The target was an archease domain-containing protein.

Target sequence: MIELGKCLGIYRFQSAEVLDLSAWPRPTTADIALRAFASSPSRLFTEATLGMQNILLSENAQKNLNTHIRSSGVWQISAPRNRDEKQWDLLLVQWMEEVLYRSEIHGEWLVDCHLNFQWNTKEVIVNAQVSWIENEEIEREIEIKAVTTHELQFSELKQGENAYSTWEQVPDFQGPGWFCDVVFDI

Starting nanobody: AVQLQASGGGFVQPGGSLRLSCAASGFTGTLLQMGWFRQAPGKEREFVSAIWLITGGTYYADSVKGRFTISRDNSKNTVYLQMNSLRAEDTATYYCAANILDSPSSSEASRYWGQGTQVTVSS

Folding the sequences together gives this model.
């Protein structure tokens, strides 16, 4: 039986807040991070991606998400492969940036995905079966400016291994399984 | 020509059950997803449930979660909607839909619709 993955927690960090006063300084940017886990890299990409999309939605948009007509398709990305080791973490960042790009440029707000990976000698090719809704129909709470490599992790843990959390309200992850940590610039 | 043949509609008392089926045929591309929509008189068509054919992953409108179950038989390119604990508000014409990637050079699948089947829940 394959255990389904989950987004274990979303961490919101806000360093300063500016009240709407005519003489006060400009607001500072807050960071948001997520941790997700799954039984495989493909499921982990899905859980992390849906976690990112959920961060962006207003509470109302989340409740109404299933009222929209969904389109389906296949999205493809590729990345050069400079090492024998699979760089899952950097590939996740590139994939998440593609999802944000599709929303901003093509109006395609991703609501589900299933990814297949072809790790060739010189490149990795990602083919994603996706579904989306029209971006202009989505009420968003926040905007992600970039998916960062800050404290980026994407790893398999064996039984008995732990990924300790330094983020308040985000639980530790205990193997076996795959987990990731991703920080977004908002 | 792509055809979606739906069946299984009918009359049922509140609390009853019905099972819808939909078979896809006549396509040459890749069948990515199949699902069900419904439309009551005077209302807009709304999503009910869908299933990814490669993974078996499912999703449901909140109004039917826990009562409806979508399933698949990939050998027949067929999906089923088991509808339990039916309520008067489930009364609608139910439409099968399929998202088919018609060309390997396209990134977006075309959506195809069945003719619809009537479900009536009355006390």
């Amino acid at each position: 039986m394959i255990e389904l993955g989950k987004c274990l927690g979303i961490y919101r960090f806000q360093s300063a807040e500016v009240l709407d006063l005519s003489a006060w300084p400009r607001p500072t940017t807050a960071d948001i991070a997520l941790r997700a886990f799954a039984s495989s890299p493909s499921r982990l990409f899905t859980e992390a991606t849906l976690g990112m999309q959920n961060i962006l939605l207003s509470e109302n948009a989340q409740k109404n998400l299933n009222t929209h007509i969904r389109s389906s398709g296949v999205w493809q990305i590729s990345a050069p492969r400079n090492r024998d080791e699979k760089q899952w973490d950097l590939l996740l960042v590139q994939w998440m940036e593609e999802v944000l790009y599709r929303s901003e440029i093509h109006g395609e707000w991703l609501v589900d995905c299933h990814l297949n990976f072809q790790w060739n000698t010189k490149e990795v090719i990602v083919n994603a079966q996706v579904s989306w809704i029209e971006n202009e129909e989505i009420e968003r709470e926040i905007e992600i400016k970039a998916v960062t490599t800050h404290e980026l992790q994407f790893s398999e843990l064996k039984q008995g291994e732990n990924a300790y959390s330094t983020w308040e309200q985000v639980p530790d992850f205990q193997g076996p399984g795959w987990f990731c940590d991703v920080v977004f610039d908002i | 020509a792509v055809q979606l043949q739906a069946s299984g509609g009918g009359f049922v008392q509140p609390g009853g059950s019905l099972r819808l089926s939909c078979a896809a045929s006549g396509f040459t591309g890749t069948l990515l997803q199949m699902g069900w929509f419904r439309q009551a008189p005077g209302k807009e068509r709304e999503f009910v449930s869908a299933i990814w054919l490669i993974t078996g992953g499912t999703y449901y409108a909140d109004s039917v979660k826990g009562r409806f179950t979508i399933s698949r038989d990939n050998s027949k390119n067929t999906v089923y909607l088991q509808m339990n604990s039916l309520r008067a508000e489930d009364t609608a014409t139910y439409y099968c839909a399929a998202n088919i990637l018609d060309s390997p050079s396209s990134s977006e699948a075309s959506r195809y619709w069945g003719q619809g089947t009537q479900v009536t829940v009355s006390s």

All structures and binding effects here were computed, not measured.

The first mutant was Tyr59→Glu, in the binder's CDR2 loop, where the tyrosine lay against target Arg70 and hydrogen-bonded to it. With this mutation, the binder was predicted to hold the target about as firmly, so the starting design stayed. Glu59 formed a salt bridge with Arg70 but sat near the negative target Asp112, and the two effects may have cancelled.

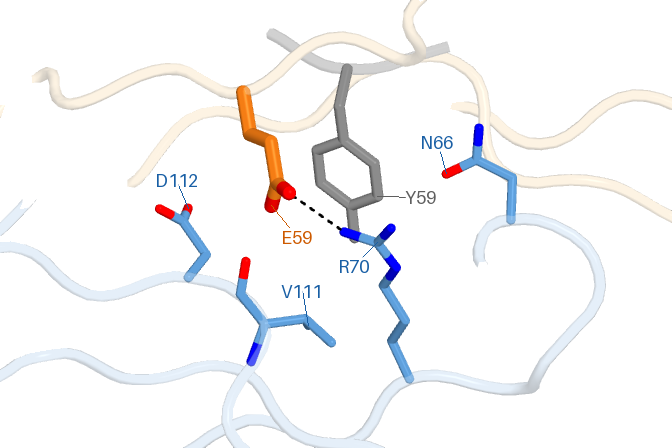
Tyr59→Glu near target Arg70 and Asp112, with the old side chain gray, the new one orange and target residues blue. Only one of the repeated predictions is pictured each time, with dashes for its possible hydrogen bonds; some don't hold up in repeat predictions, and the text doesn't count them.

Arg111→Glu reversed the charge of a CDR3 residue that hydrogen-bonded to the backbone of target Arg70. Predicted affinity fell far below that of the starting design. No reliable bound structure emerged, but glutamate's inability to donate that bond is a plausible cause.

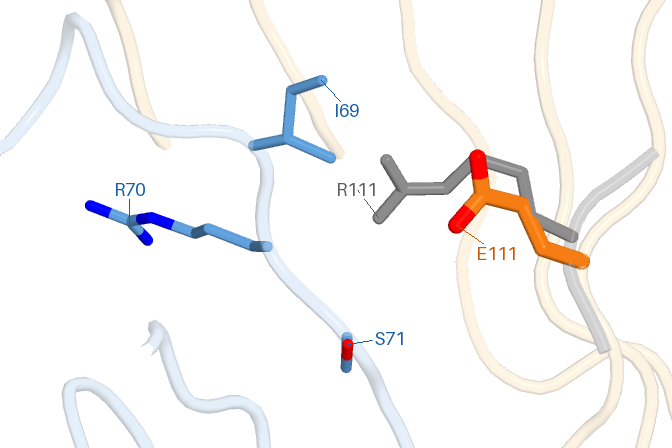
Arg111→Glu overlaid on the earlier pose, beside target Ile69, Arg70 and Ser71.

Tyr59→Phe kept the binder's ring beside target Arg70 and removed its hydroxyl. This made the nanobody bind far worse in the prediction. Its placement was uncertain, though the contrast with glutamate suggests that this position needs a polar tip.

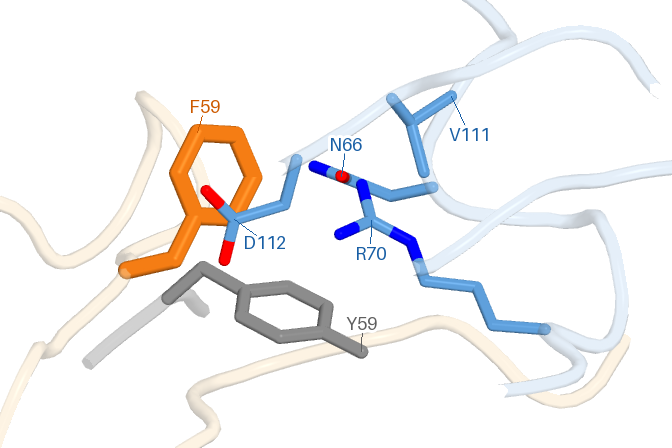
Tyr59→Phe near target Arg70, Val111 and Asp112.

Glu108→Phe changed a CDR3 residue that rested on target Trp132, close to the like charge of the target's own Glu108. Incorporating it sharply reduced predicted affinity. Removing a repulsion might have seemed helpful, and there was no dependable structure to explain the loss.

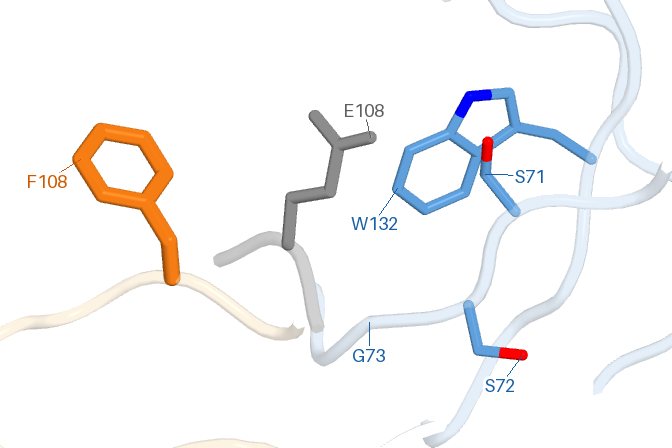
Binder Glu108→Phe overlaid on the earlier pose, near target Ser72 and Trp132.

Arg111→Tyr put an aromatic ring where the binder's arginine had bonded to the backbone of target Arg70. Here, modelled binding got much worse. The complex could not be placed with confidence, but both substitutions point to a need for arginine's reach or positive charge.

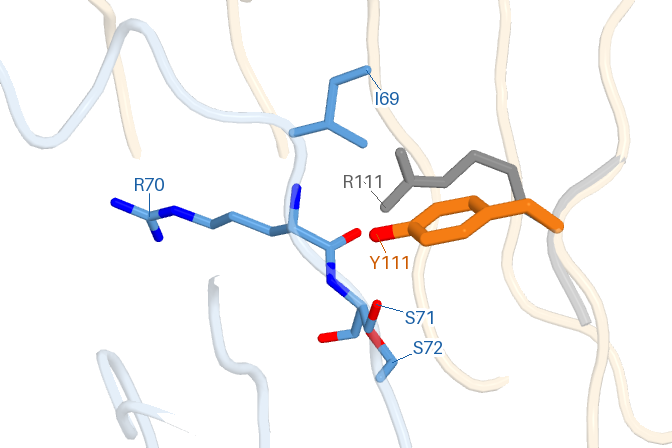
Arg111→Tyr overlaid on the earlier pose, beside target Ile69 and Arg70.

Glu108→Tyr offered target Trp132 a hydroxyl-bearing ring in place of the binder's acid. For this mutant, predicted binding was lower, though less drastically than with phenylalanine. The geometry was again uncertain; perhaps the site accommodates bulky rings poorly.

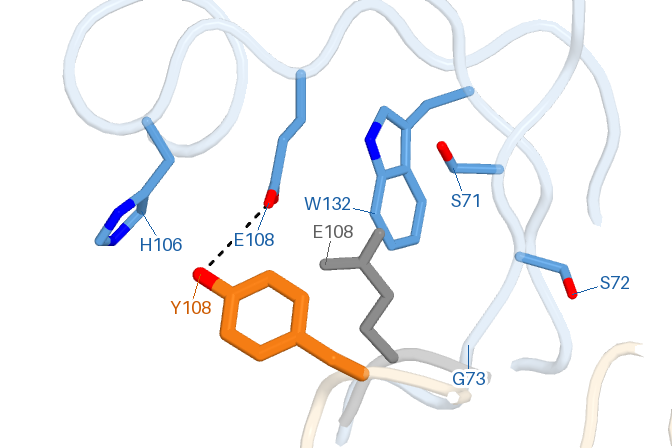
Binder Glu108→Tyr near target Glu108 and Trp132.

Ser107→Gly removed the side chain of a CDR3 residue whose backbone hydrogen-bonded to that of target Val74. With glycine, the binder was predicted to hold the target far less firmly. No trustworthy pose resulted, but added flexibility may make the backbone pairing harder to maintain.

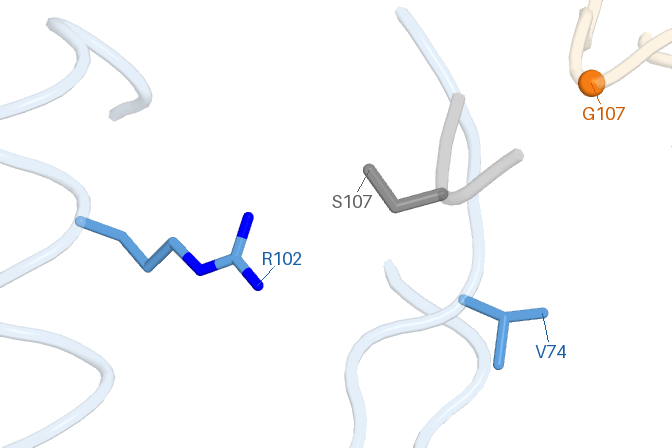
Ser107→Gly overlaid on the earlier pose, near target Val74 and Arg102.

Gly57→Arg added a long, positive side chain at a CDR2 position with no consistent target contact. Predicted affinity improved, and this became the best design so far. Arg57 lay against target Asp112 and formed a salt bridge with it, the likely source of the gain. Nearby, binder Trp52 lost its hydrogen bond to Asp112 and picked up contact with target Cys113.

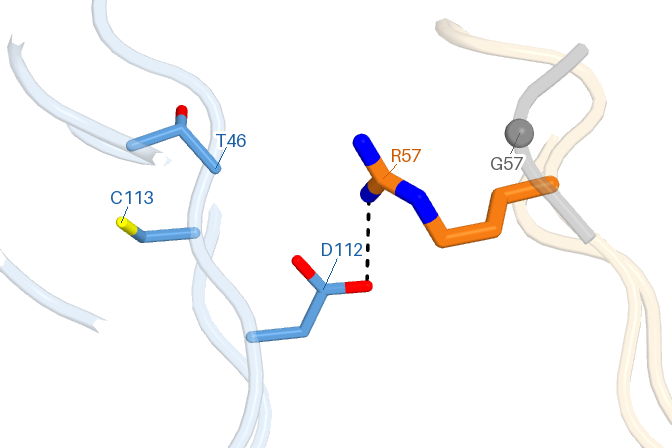
Gly57→Arg near target Asp112 and Cys113.

With Arg57 carried forward, Ile54→Tyr enlarged a CDR2 residue nestled against target His114 and Gln129. The mutation made the nanobody bind worse in the prediction. Tyr54 kept both contacts and added a hydrogen bond to target Asn116, so the contacts do not explain the decline.

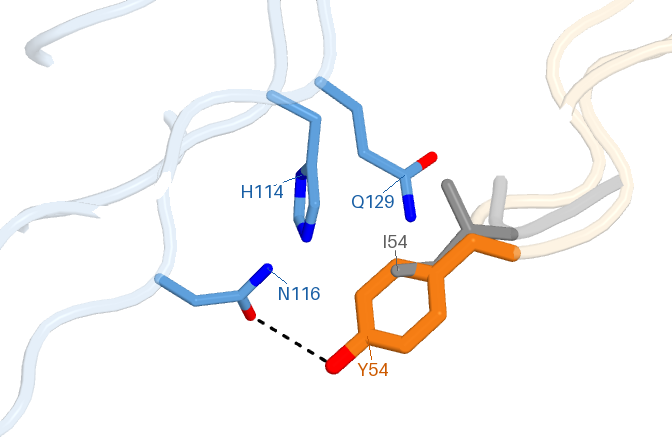
Ile54→Tyr among target His114, Asn116 and Gln129.

Ser107→Gly came up again, now in the Arg57 design, at the residue paired with target Val74. Incorporating it reduced computed affinity. The backbone hydrogen bond survived, which fits the idea that glycine's cost lies in a more flexible loop.

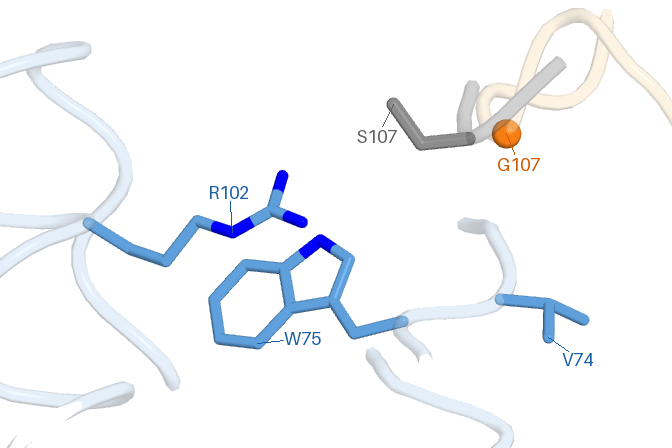
Ser107→Gly near target Val74, Trp75 and Arg102.

Trp52→Phe shrank the CDR2 ring that touched target Asp112, Cys113, Gln129 and Val130. This time, predicted binding got better, and Phe52 joined Arg57 in the best design so far. Phenylalanine kept those contacts and added target Ser131. Binder Thr55 traded contact with target His114 for a hydrogen bond to Asp112, while binder Gln33 bonded to the backbone of target Arg70. The smaller ring probably let its neighbors settle closer.

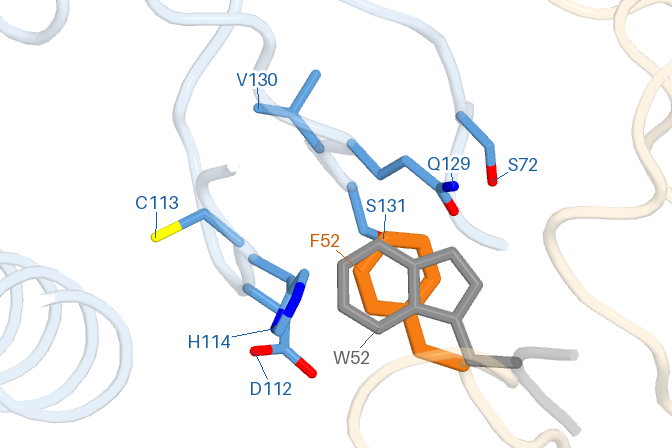
Trp52→Phe near target Asp112, Cys113, Gln129, Val130 and Ser131.

Glu108→Asp shortened the binder's acid beside target Trp132 and Glu108 by one carbon. For this mutant, predicted binding was far lower than for the best design so far. Asp108 kept the same neighbors, but binder Gln33 lost its bond to target Arg70, and framework Phe37 lost touch with target Ile69. Given the aromatic mutants too, glutamate's particular length and shape may help seat the binder.

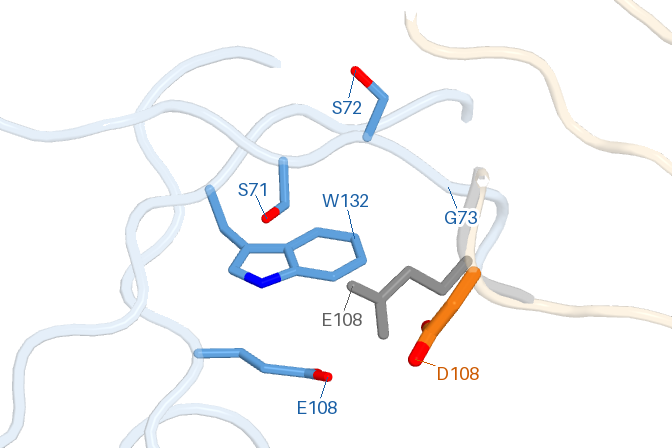
Binder Glu108→Asp near target Glu108 and Trp132.

Tyr59→Asp replaced a binder ring that by now leaned on target Arg70 and hydrogen-bonded to target Asp112. With aspartate, the binder was predicted to hold the target much less firmly. There was no reliable structure to inspect. Aspartate may lack the reach of tyrosine or glutamate while still repelling Asp112, although glutamate was tried in an earlier design.

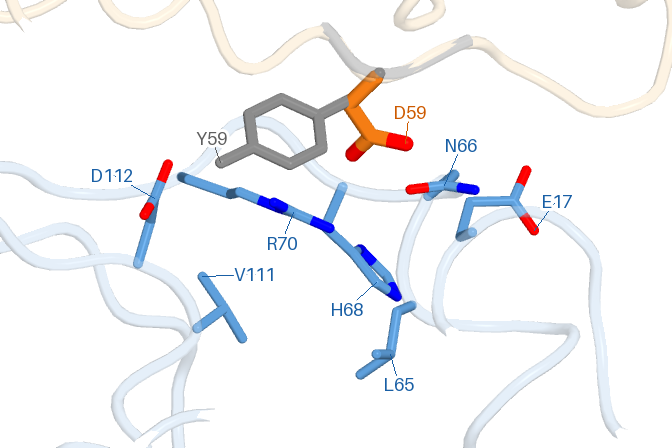
Tyr59→Asp overlaid on the earlier pose, near target Arg70 and Asp112.

Phe52→Met put a flexible chain in place of the binder ring spanning target Asp112, Cys113 and Gln129 through Ser131. Computed affinity declined steeply from the best design so far. Met52 touched only Gln129, and the hydrogen bonds that had arrived with phenylalanine disappeared. A compact, flat ring seems to cover these target strands best.

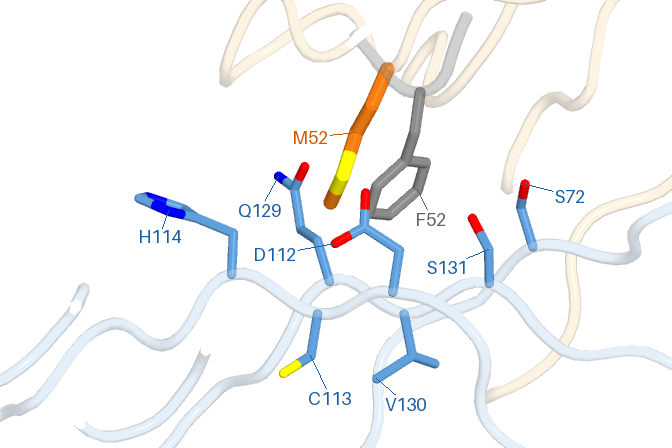
Phe52→Met near target Asp112, Cys113 and Gln129.

Gln33→Glu placed a negative charge on a CDR1 residue that hydrogen-bonded to target Ser131 and the backbone of target Arg70. This made the nanobody bind better in the prediction, and the mutation was kept. Glu33 formed a salt bridge with Arg70 and hydrogen bonds to target Ser72 and Ser131. Framework Phe47 also met Arg70, and binder Arg111 gained a bond to target Ser71. Adding a complementary charge with little change in shape likely explains the improvement.

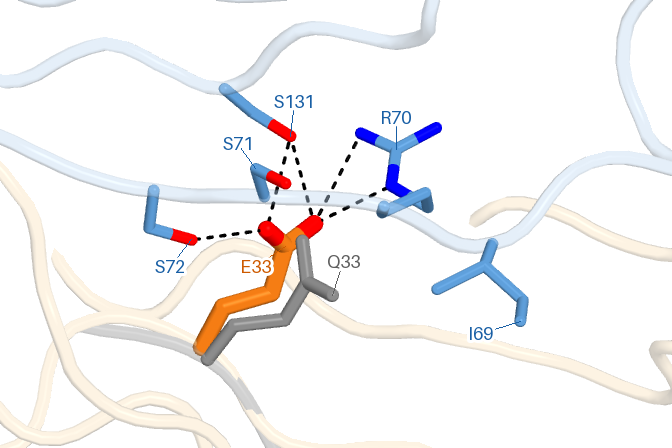
Gln33→Glu near target Arg70, Ser72 and Ser131.

The best design overall was Gln33→Glu + Trp52→Phe + Gly57→Arg. It was predicted to bind far better than the starting nanobody, and its interface was modelled with confidence.

Final sequence: AVQLQASGGGFVQPGGSLRLSCAASGFTGTLLEMGWFRQAPGKEREFVSAIFLITGRTYYADSVKGRFTISRDNSKNTVYLQMNSLRAEDTATYYCAANILDSPSSSEASRYWGQGTQVTVSS

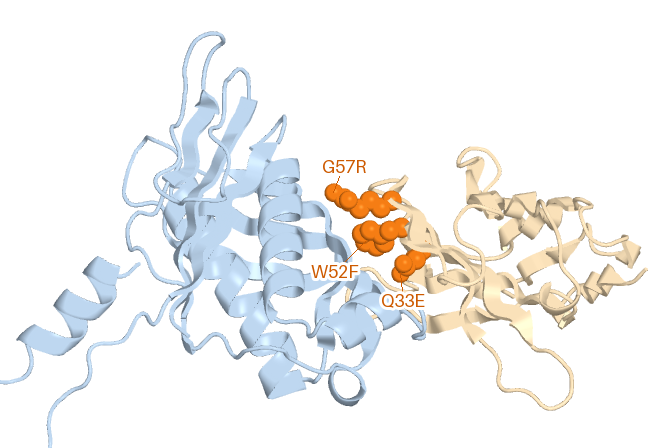
The whole final complex, with the target pale blue, the binder pale orange and the side chains that differ from the start as orange spheres.

Against this target, the predictions favor a binder with complementary charges in the right places: Glu33 facing target Arg70, and Arg57 facing target Asp112 and Glu47. Over the target strands bearing Cys113, His114 and Gln129, they favor moderately sized hydrophobic residues, Phe52 and Ile54. Binder position 59 appears to need a long side chain with a polar tip, such as tyrosine. In CDR3, they favor keeping Ser107 for backbone pairing with target Val74, Glu108 against target Trp132, and Arg111 bonded to the backbone of target Arg70.

On the binder, the predictions argue against methionine at 52, tyrosine at 54, phenylalanine or aspartate at 59, glycine at 107, and glutamate or tyrosine at 111. They also disfavor trading Glu108 for a ring or a shorter acid, even though it sits beside a like charge.